# Refining a minibinder against a lipocalin-like protein

The target is a lipocalin-like domain-containing protein from an Armatimonadota bacterium.

Target sequence: MSSESSHSVAGGWLGAYYFESRTRTPVRFEASFARLTDAEGNGERFGGSILDDEGGSGSAVVSHGVQQGNFVRFVKVPNPPAPGLFPANYVGTLSEDGRVITGHWKITLGESRRSRAREIVGTWEARRLWHADESETGQEAEAERELTTVG

Starting minibinder, 91 residues: MSEKEKLLKELLSLNNAKNFNEFLKMARKLISKVDESKMSKEQRKYFRAAKRYLEKKAKKPDEIDEDGFYYIKAVFQYLMMGALLGDLLNQ

Modelled complex:
């Protein structure tokens, strides 16, 4: 087994996403990812939930999460549906130590009769709060604690 | 169970589609079971958007790679959830 070099994305994460358009303020979020037991021959699959701070999409679910080595992708789907909210495609790279993800997100709009698709894009980052083996979801709001990492 | 609950369950089962052609057949079947006449104005907007989105993607299936397929499934399911979840649209 030569795959032990990759950390699982499963666990709890605290992050923020940023808009390429500078007219929008960044949005902080908390995410919980969980490994799915049913493998269909793709890389590791995962689901989860995301809770955006004010100014974001509120509650969302992780759909079609796939981890292949250090590469991570998923669709963030607002739940419930609401005006002004739309699914976002997220891609990212997990750091070698498994503590940080950085990446890009994209929303594709404008699939009307004669309009070209419009894309809203940005970047995101997240820092790991916990690993799934110790907790399914963070019970404590460690997001409010200062992360005093001693190494 | 209720007709809405059966439709929602079928909508979630679209996650089991292995490729776009299978997804398209399943999505069209689901659409055919939906009765628009009982929808609110906002539900109909979502439903018509879902149908339009699906058929637009069906016109260019060779542009749909594996990454695009996941997003298309998620968008279609999202729009159909808006169509079927009347409580959220009845403010």
């Amino acid at each position: 087994m030569s795959s032990e070099s990759s950390h699982s994305v499963a666990g709890g994460w605290l992050g923020a996403y940023y808009f390429e358009s500078r007219t929008r303020t960044p949005v902080r979020f908390e995410a919980s990812f969980a490994r799915l037991t049913d493998a269909e021959g793709n890389g590791e699959r995962f689901g989860g939930s995301i809770l955006d701070d004010e100014g974001g999409s509120g509650s969302a679910v992780v759909s079609h999460g796939v981890q292949q080595g250090n590469f991570v992708r998923f669709v963030k789907v607002p739940n419930p549906p609401a005006p002004g909210l739309f699914p976002a495609n997220y891609v990212g790279t997990l750091s070698e130590d498994g503590r940080v993800i950085t990446g890009h997100w994209k929303i594709t709009l404008g699939e009307s009769r004669r309009s070209r698709a419009r894309e809203i894009v940005g970047t995101w980052e997240a820092r790991r709060l916990w690993h799934a083996d110790e907790s399914e979801t963070g019970q404590e709001a460690e997001a409010e604690r200062e992360l005093t990492t001693v190494g | 169970m209720s007709e809405k609950e059966k439709l929602l369950k079928e909508l979630l089962s679209l996650n089991n589609a292995k490729n776009f052609n299978e997804f398209l057949k399943m999505a069209r079947k689901l659409i055919s079971k939906v009765d628009e006449s009982k929808m609110s104005k906002e539900q109909r907007k979502y439903f018509r958007a879902a149908k339009r989105y699906l058929e637009k993607k069906a016109k260019k299936p060779d542009e749909i790679d594996e990454d695009g397929f996941y997003y298309i499934k998620a968008v279609f399911q999202y729009l159909m959830m808006g169509a079927l979840l009347g409580d959220l649209l009845n403010q």

The site combines target strands, which carry R73, V75, V77 and N89, with loops that carry H64 and the proline-rich stretch from P81 to P87. The binder lays its fourth helix across this surface, making contact through D67, Y70, Y71, A74, V75, Y78 and M81.

All structures here, and all verdicts on binding, are computed rather than measured. Each variant is built on and compared with the current lead, the best design so far.

## 1. Y71L

Y71L makes the modelled interaction much weaker. Binder Y71, on helix 4, rests against target V75, P87, A88 and N89 and hydrogen-bonds to the backbone of P87 and T108. With leucine, no reliable binding mode emerges, plausibly because it has neither the broad ring nor the hydroxyl.

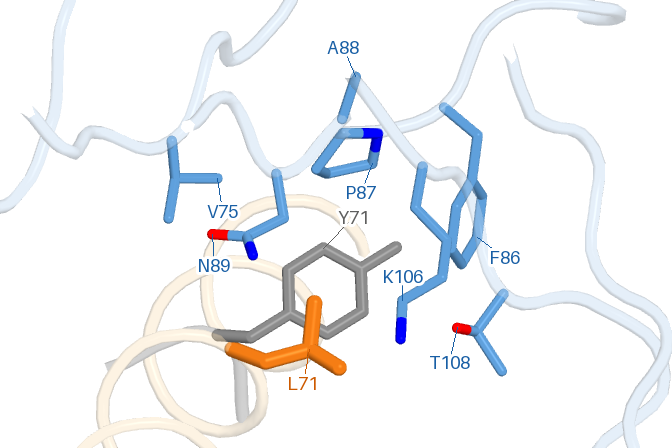
Y71L overlaid on the earlier pose, with the old side chain gray, the new one orange and target residues, including V75, P87 and T108, blue. These views use one predicted model apiece and draw its polar contacts as dashes; the description keeps to bonds found in a majority of the models.

## 2. Y53Q and K57Y

Together, Y53Q and K57Y are predicted to be deleterious. Neither helix 3 residue touches the target consistently in the lead, so lost contacts do not explain why this variant's placement becomes uncertain.

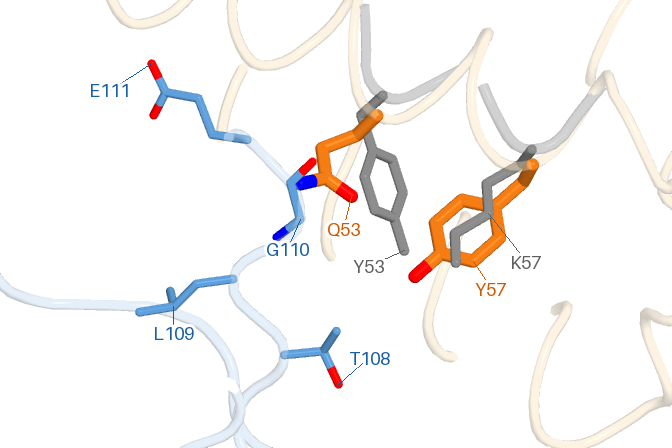
Y53Q and K57Y with target T108, L109, G110 and E111.

## 3. Y46T

The Y46T variant is a far poorer predicted binder. Binder Y46, on helix 3, only grazes target P81, A82 and P83, yet the threonine variant has no dependable pose. The ring may support the binder's own fold, or the β-branched threonine may suit the helix poorly.

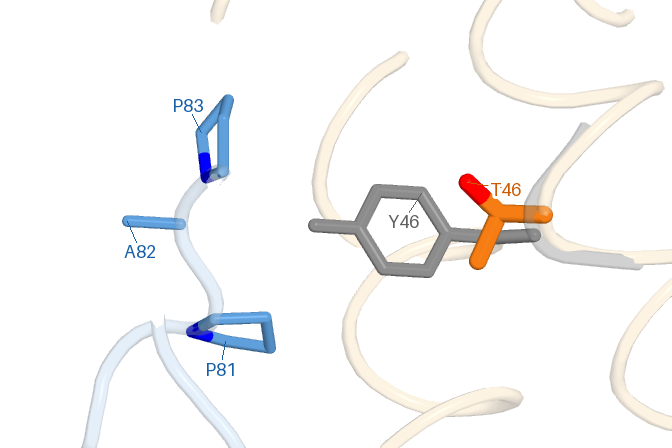
Y46T overlaid on the earlier pose, beside target P81, A82 and P83.

## 4. Y46V and A74I

Combining Y46V with A74I greatly weakens the modelled interaction, leaving the binder's position unresolved. Valine removes the ring at 46 again, while isoleucine adds bulk where binder A74 meets target V75. Either substitution could be responsible.

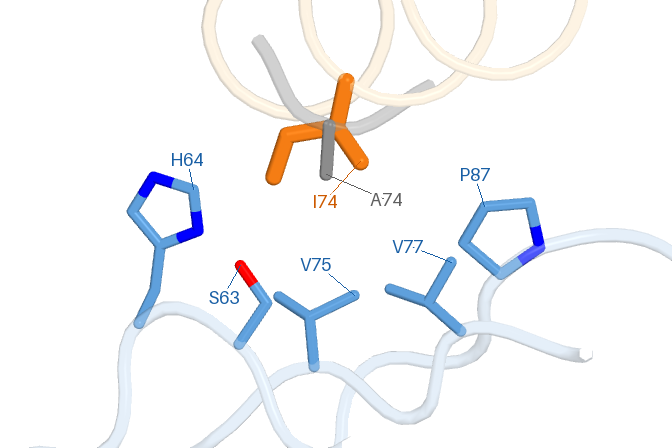
A74I among target S63, H64, V75 and V77.

## 5. K57N and L79F

The variant carrying K57N and L79F underperforms in silico. In the lead, binder K57 has no lasting target contact and L79, on helix 4, just brushes target F86. Phenylalanine could in principle pair with that ring, but there is no trustworthy pose to show this, and the contacts leave the loss unexplained.

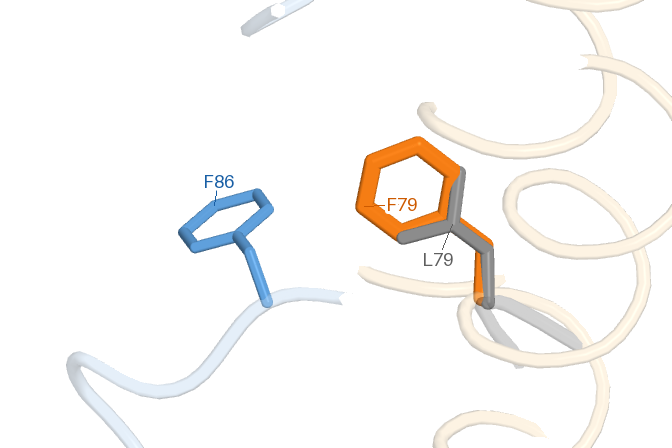
L79F beside target F86.

## 6. Y46M and Y78M

Y46M with Y78M is predicted to be strongly deleterious. Binder Y78 nestles among target V77, P78, P81, F86 and P87 and hydrogen-bonds to the backbone of A82 and L85. Aromatic rings stack well against prolines, and methionine offers neither ring nor hydroxyl. That may be why the variant cannot be placed reliably, although Y46M could contribute.

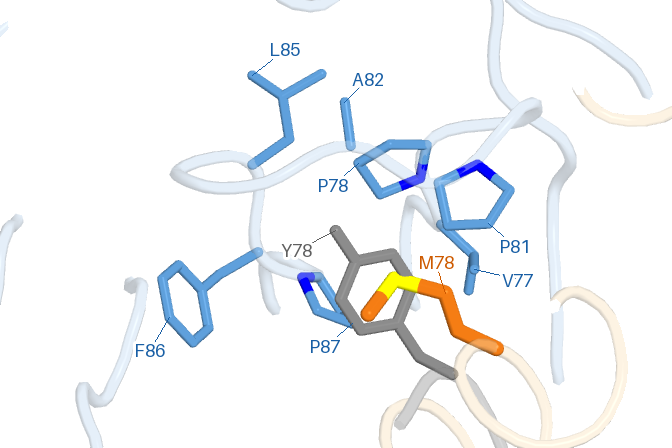
Y78M among target V77, P78, P81, F86 and P87.

## 7. L89A

L89A makes the modelled interaction stronger. Neither leucine nor alanine holds a steady target contact from this position in the binder's C-terminal loop, so the contacts offer no explanation. This variant replaces the starting design as the current lead.

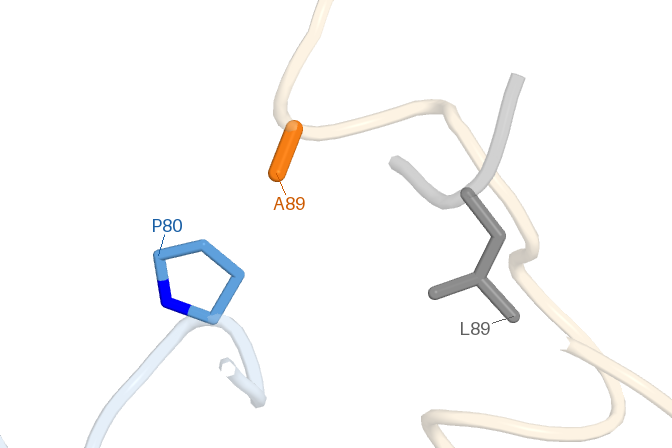
L89A near target P80, with the old binder overlaid on the new pose.

## 8. Y53H and A74D

With Y53H and A74D, the design is a much poorer predicted binder and has no well-defined pose. Binder Y53 lacks a stable target contact, but A74 lies against target V75. Burying a charge beside valine is probably costly, though the two substitutions are not tested separately.

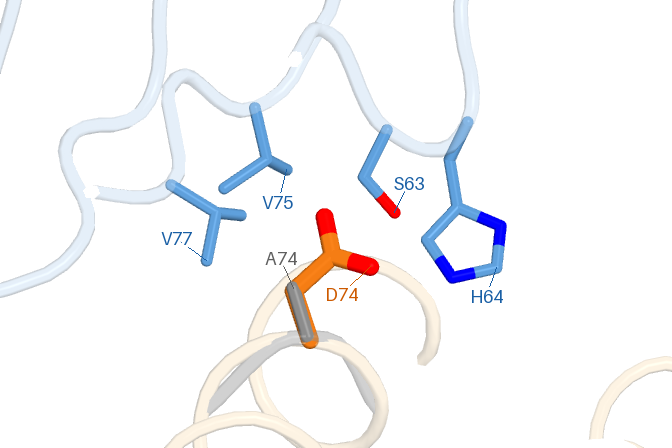
A74D overlaid on the earlier pose, near target H64, V75 and V77.

## 9. K73Y and A74K

The K73Y and A74K pair underperforms badly in silico. In the lead, binder K73 leans on target H64 and binder A74 on target V75, whereas the variant's contacts are uncertain. Every larger residue tried at 74 has accompanied a large loss, suggesting limited room, but always alongside another substitution.

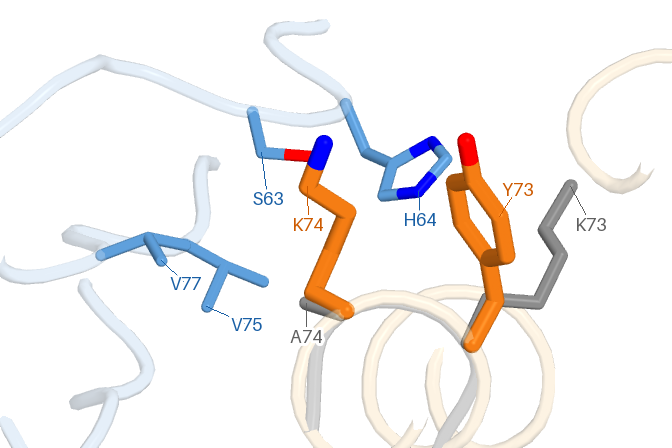
A74K and K73Y overlaid on the earlier pose, near target H64 and V75.

## 10. Y70D and L88G

Y70D with L88G is predicted to be strongly beneficial. Binder Y70 lies against target H64 and R73; aspartate keeps the H64 contact and forms a salt bridge with R73. Loop position 88 has no regular target contact before or after. Charge pairing is thus a plausible cause, although glycine may help indirectly. Both substitutions join L89A in the current lead.

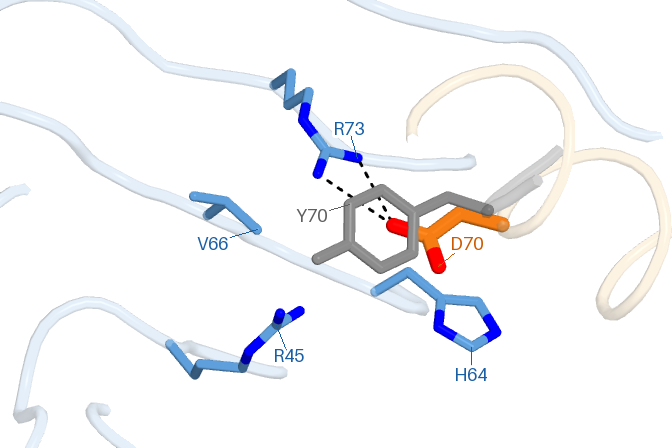
Y70D with target R45, H64, V66 and R73.

## 11. N90T

The modelled interaction gets far weaker with N90T, and the binder can no longer be placed with confidence. Binder N90 has no persistent target contact, so the contacts do not account for this. An effect on the shape of the terminal loop is one possibility.

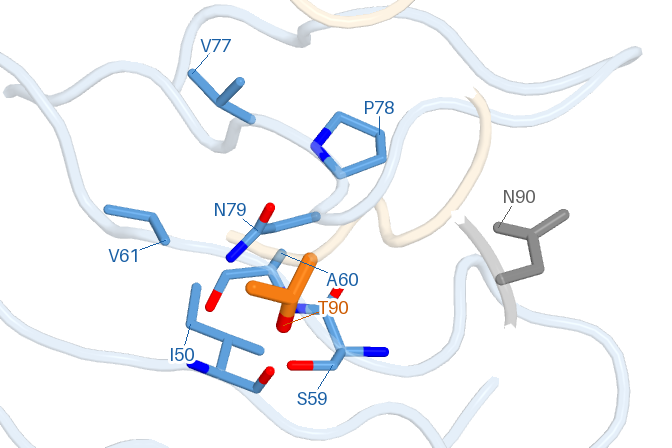
N90T overlaid on the earlier pose, with target V61, V77, P78 and N79.

## 12. Y71R and K73I

Y71R and K73I yield a far poorer predicted binder with no convincing pose. Arginine replaces the ring that spans target V75 and P87 to N89, and isoleucine replaces the lysine against target H64. Given the result of Y71L alone, losing Y71 may be enough to explain this.

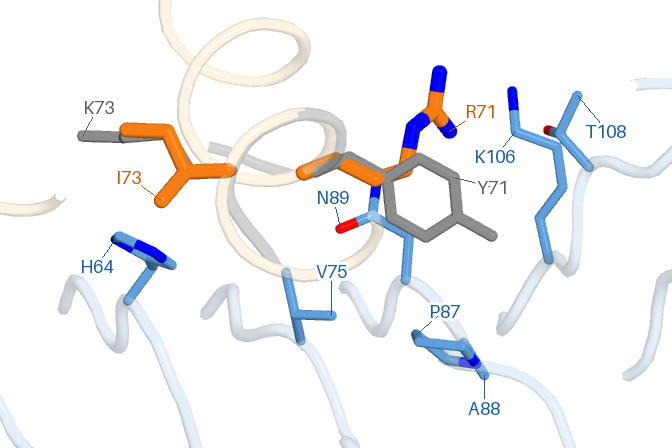
Y71R and K73I overlaid on the earlier pose, with target H64, V75, P87 and N89.

## 13. M81I and A89L

M81I plus A89L is predicted to be deleterious. Binder residue 81 still meets target P81, binder residue 89 still skims target P80, and binder D70 even gains a hydrogen bond to target H64. These contacts do not explain the decline, but A89L undoes the favorable substitution of variant 7 and may be responsible.

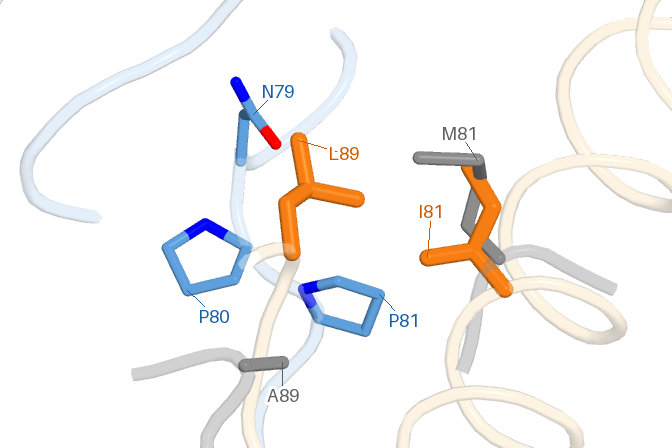
M81I and A89L with target N79, P80 and P81.

## 14. D70Y and A89E

Introducing D70Y and A89E weakens the modelled interaction sharply. The restored tyrosine touches target H64 but cannot keep the salt bridge to R73, and glutamate at 89 loses the faint contact with target P80. This fits a preference for aspartate at 70, again without isolating it.

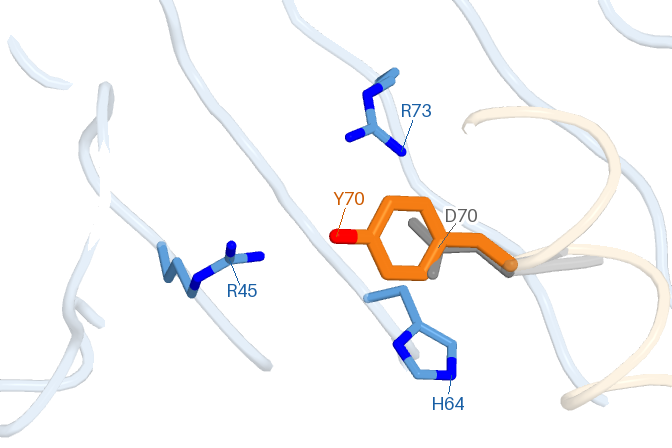
D70Y with target R45, H64 and R73.

## 15. K73Y and Y78W

K73Y combined with Y78W underperforms by a wide margin in silico, and no clear binding mode remains. Tryptophan is aromatic, but it may be too large for the target loop around P81, and it lacks tyrosine's hydroxyl. K73Y, beside target H64, also appears in variant 9 and could share the blame.

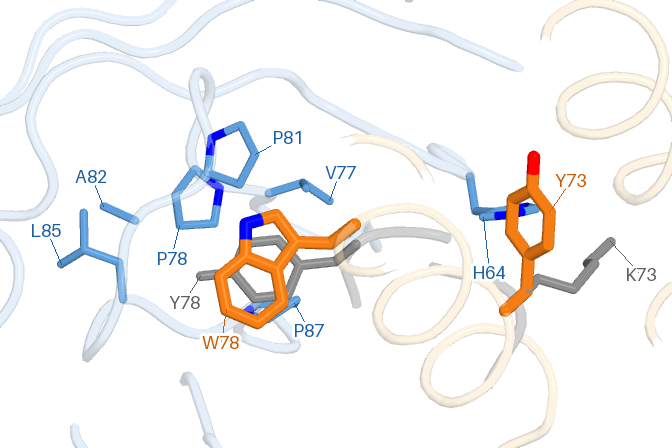
Y78W and K73Y with target H64, P78, P81, A82 and L85.

## 16. Y46F and D67F

The variant with Y46F and D67F outperforms the lead in silico. Binder Y46, which in the lead touches target P81 and hydrogen-bonds to the A82 backbone, gives way to a phenylalanine resting on both residues. Binder F67 gives up aspartate's salt bridge but stays against target R73 and reaches N89 and V91. Binder Y78 also gains packing against target L85. Broader nonpolar contact may outweigh the lost polar bonds, though neither substitution can be credited alone. Both are kept.

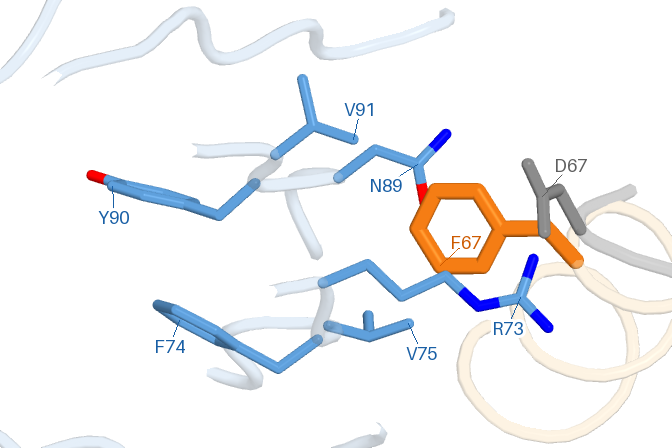
D67F with target R73, V75, N89 and V91.

## The final design and what the target favors

Variant 16 is the best overall and a far better predicted binder than the start. It carries Y46F, D67F, Y70D, L88G and L89A.

Final sequence: MSEKEKLLKELLSLNNAKNFNEFLKMARKLISKVDESKMSKEQRKFFRAAKRYLEKKAKKPDEIDEFGFDYIKAVFQYLMMGALLGDGANQ

Its interface is confidently modelled. Helix 3 now also sets binder E42 against target P83, and binder Y53 and K56 against target E111.

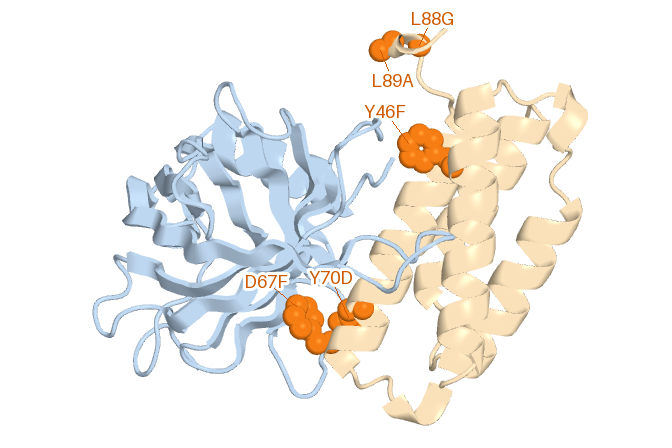
The final complex, with the target pale blue, the binder pale orange and side chains that differ from the start as orange spheres.

The predictions favor a binder helix anchored by tyrosines at 71 and 78, which combine ring packing with hydrogen bonds to the target backbone. Around them, a small A74 fits against target V75, binder V75 covers target F86 and P87, and binder M81 meets target P81. An aromatic residue at 46 appears to suit the proline-rich loop, and phenylalanine at 67 the strand surface near target V91. Aspartate seems preferred at 70, beside target H64, although its salt bridge to R73 is not among the final contacts.

The same predictions argue against replacing either anchoring tyrosine, removing the ring at 46, or adding bulk or charge at 74, though much of this evidence comes from paired substitutions. In the binder's terminal loop, despite little direct contact, they favor alanine over leucine at 89 and asparagine over threonine at 90.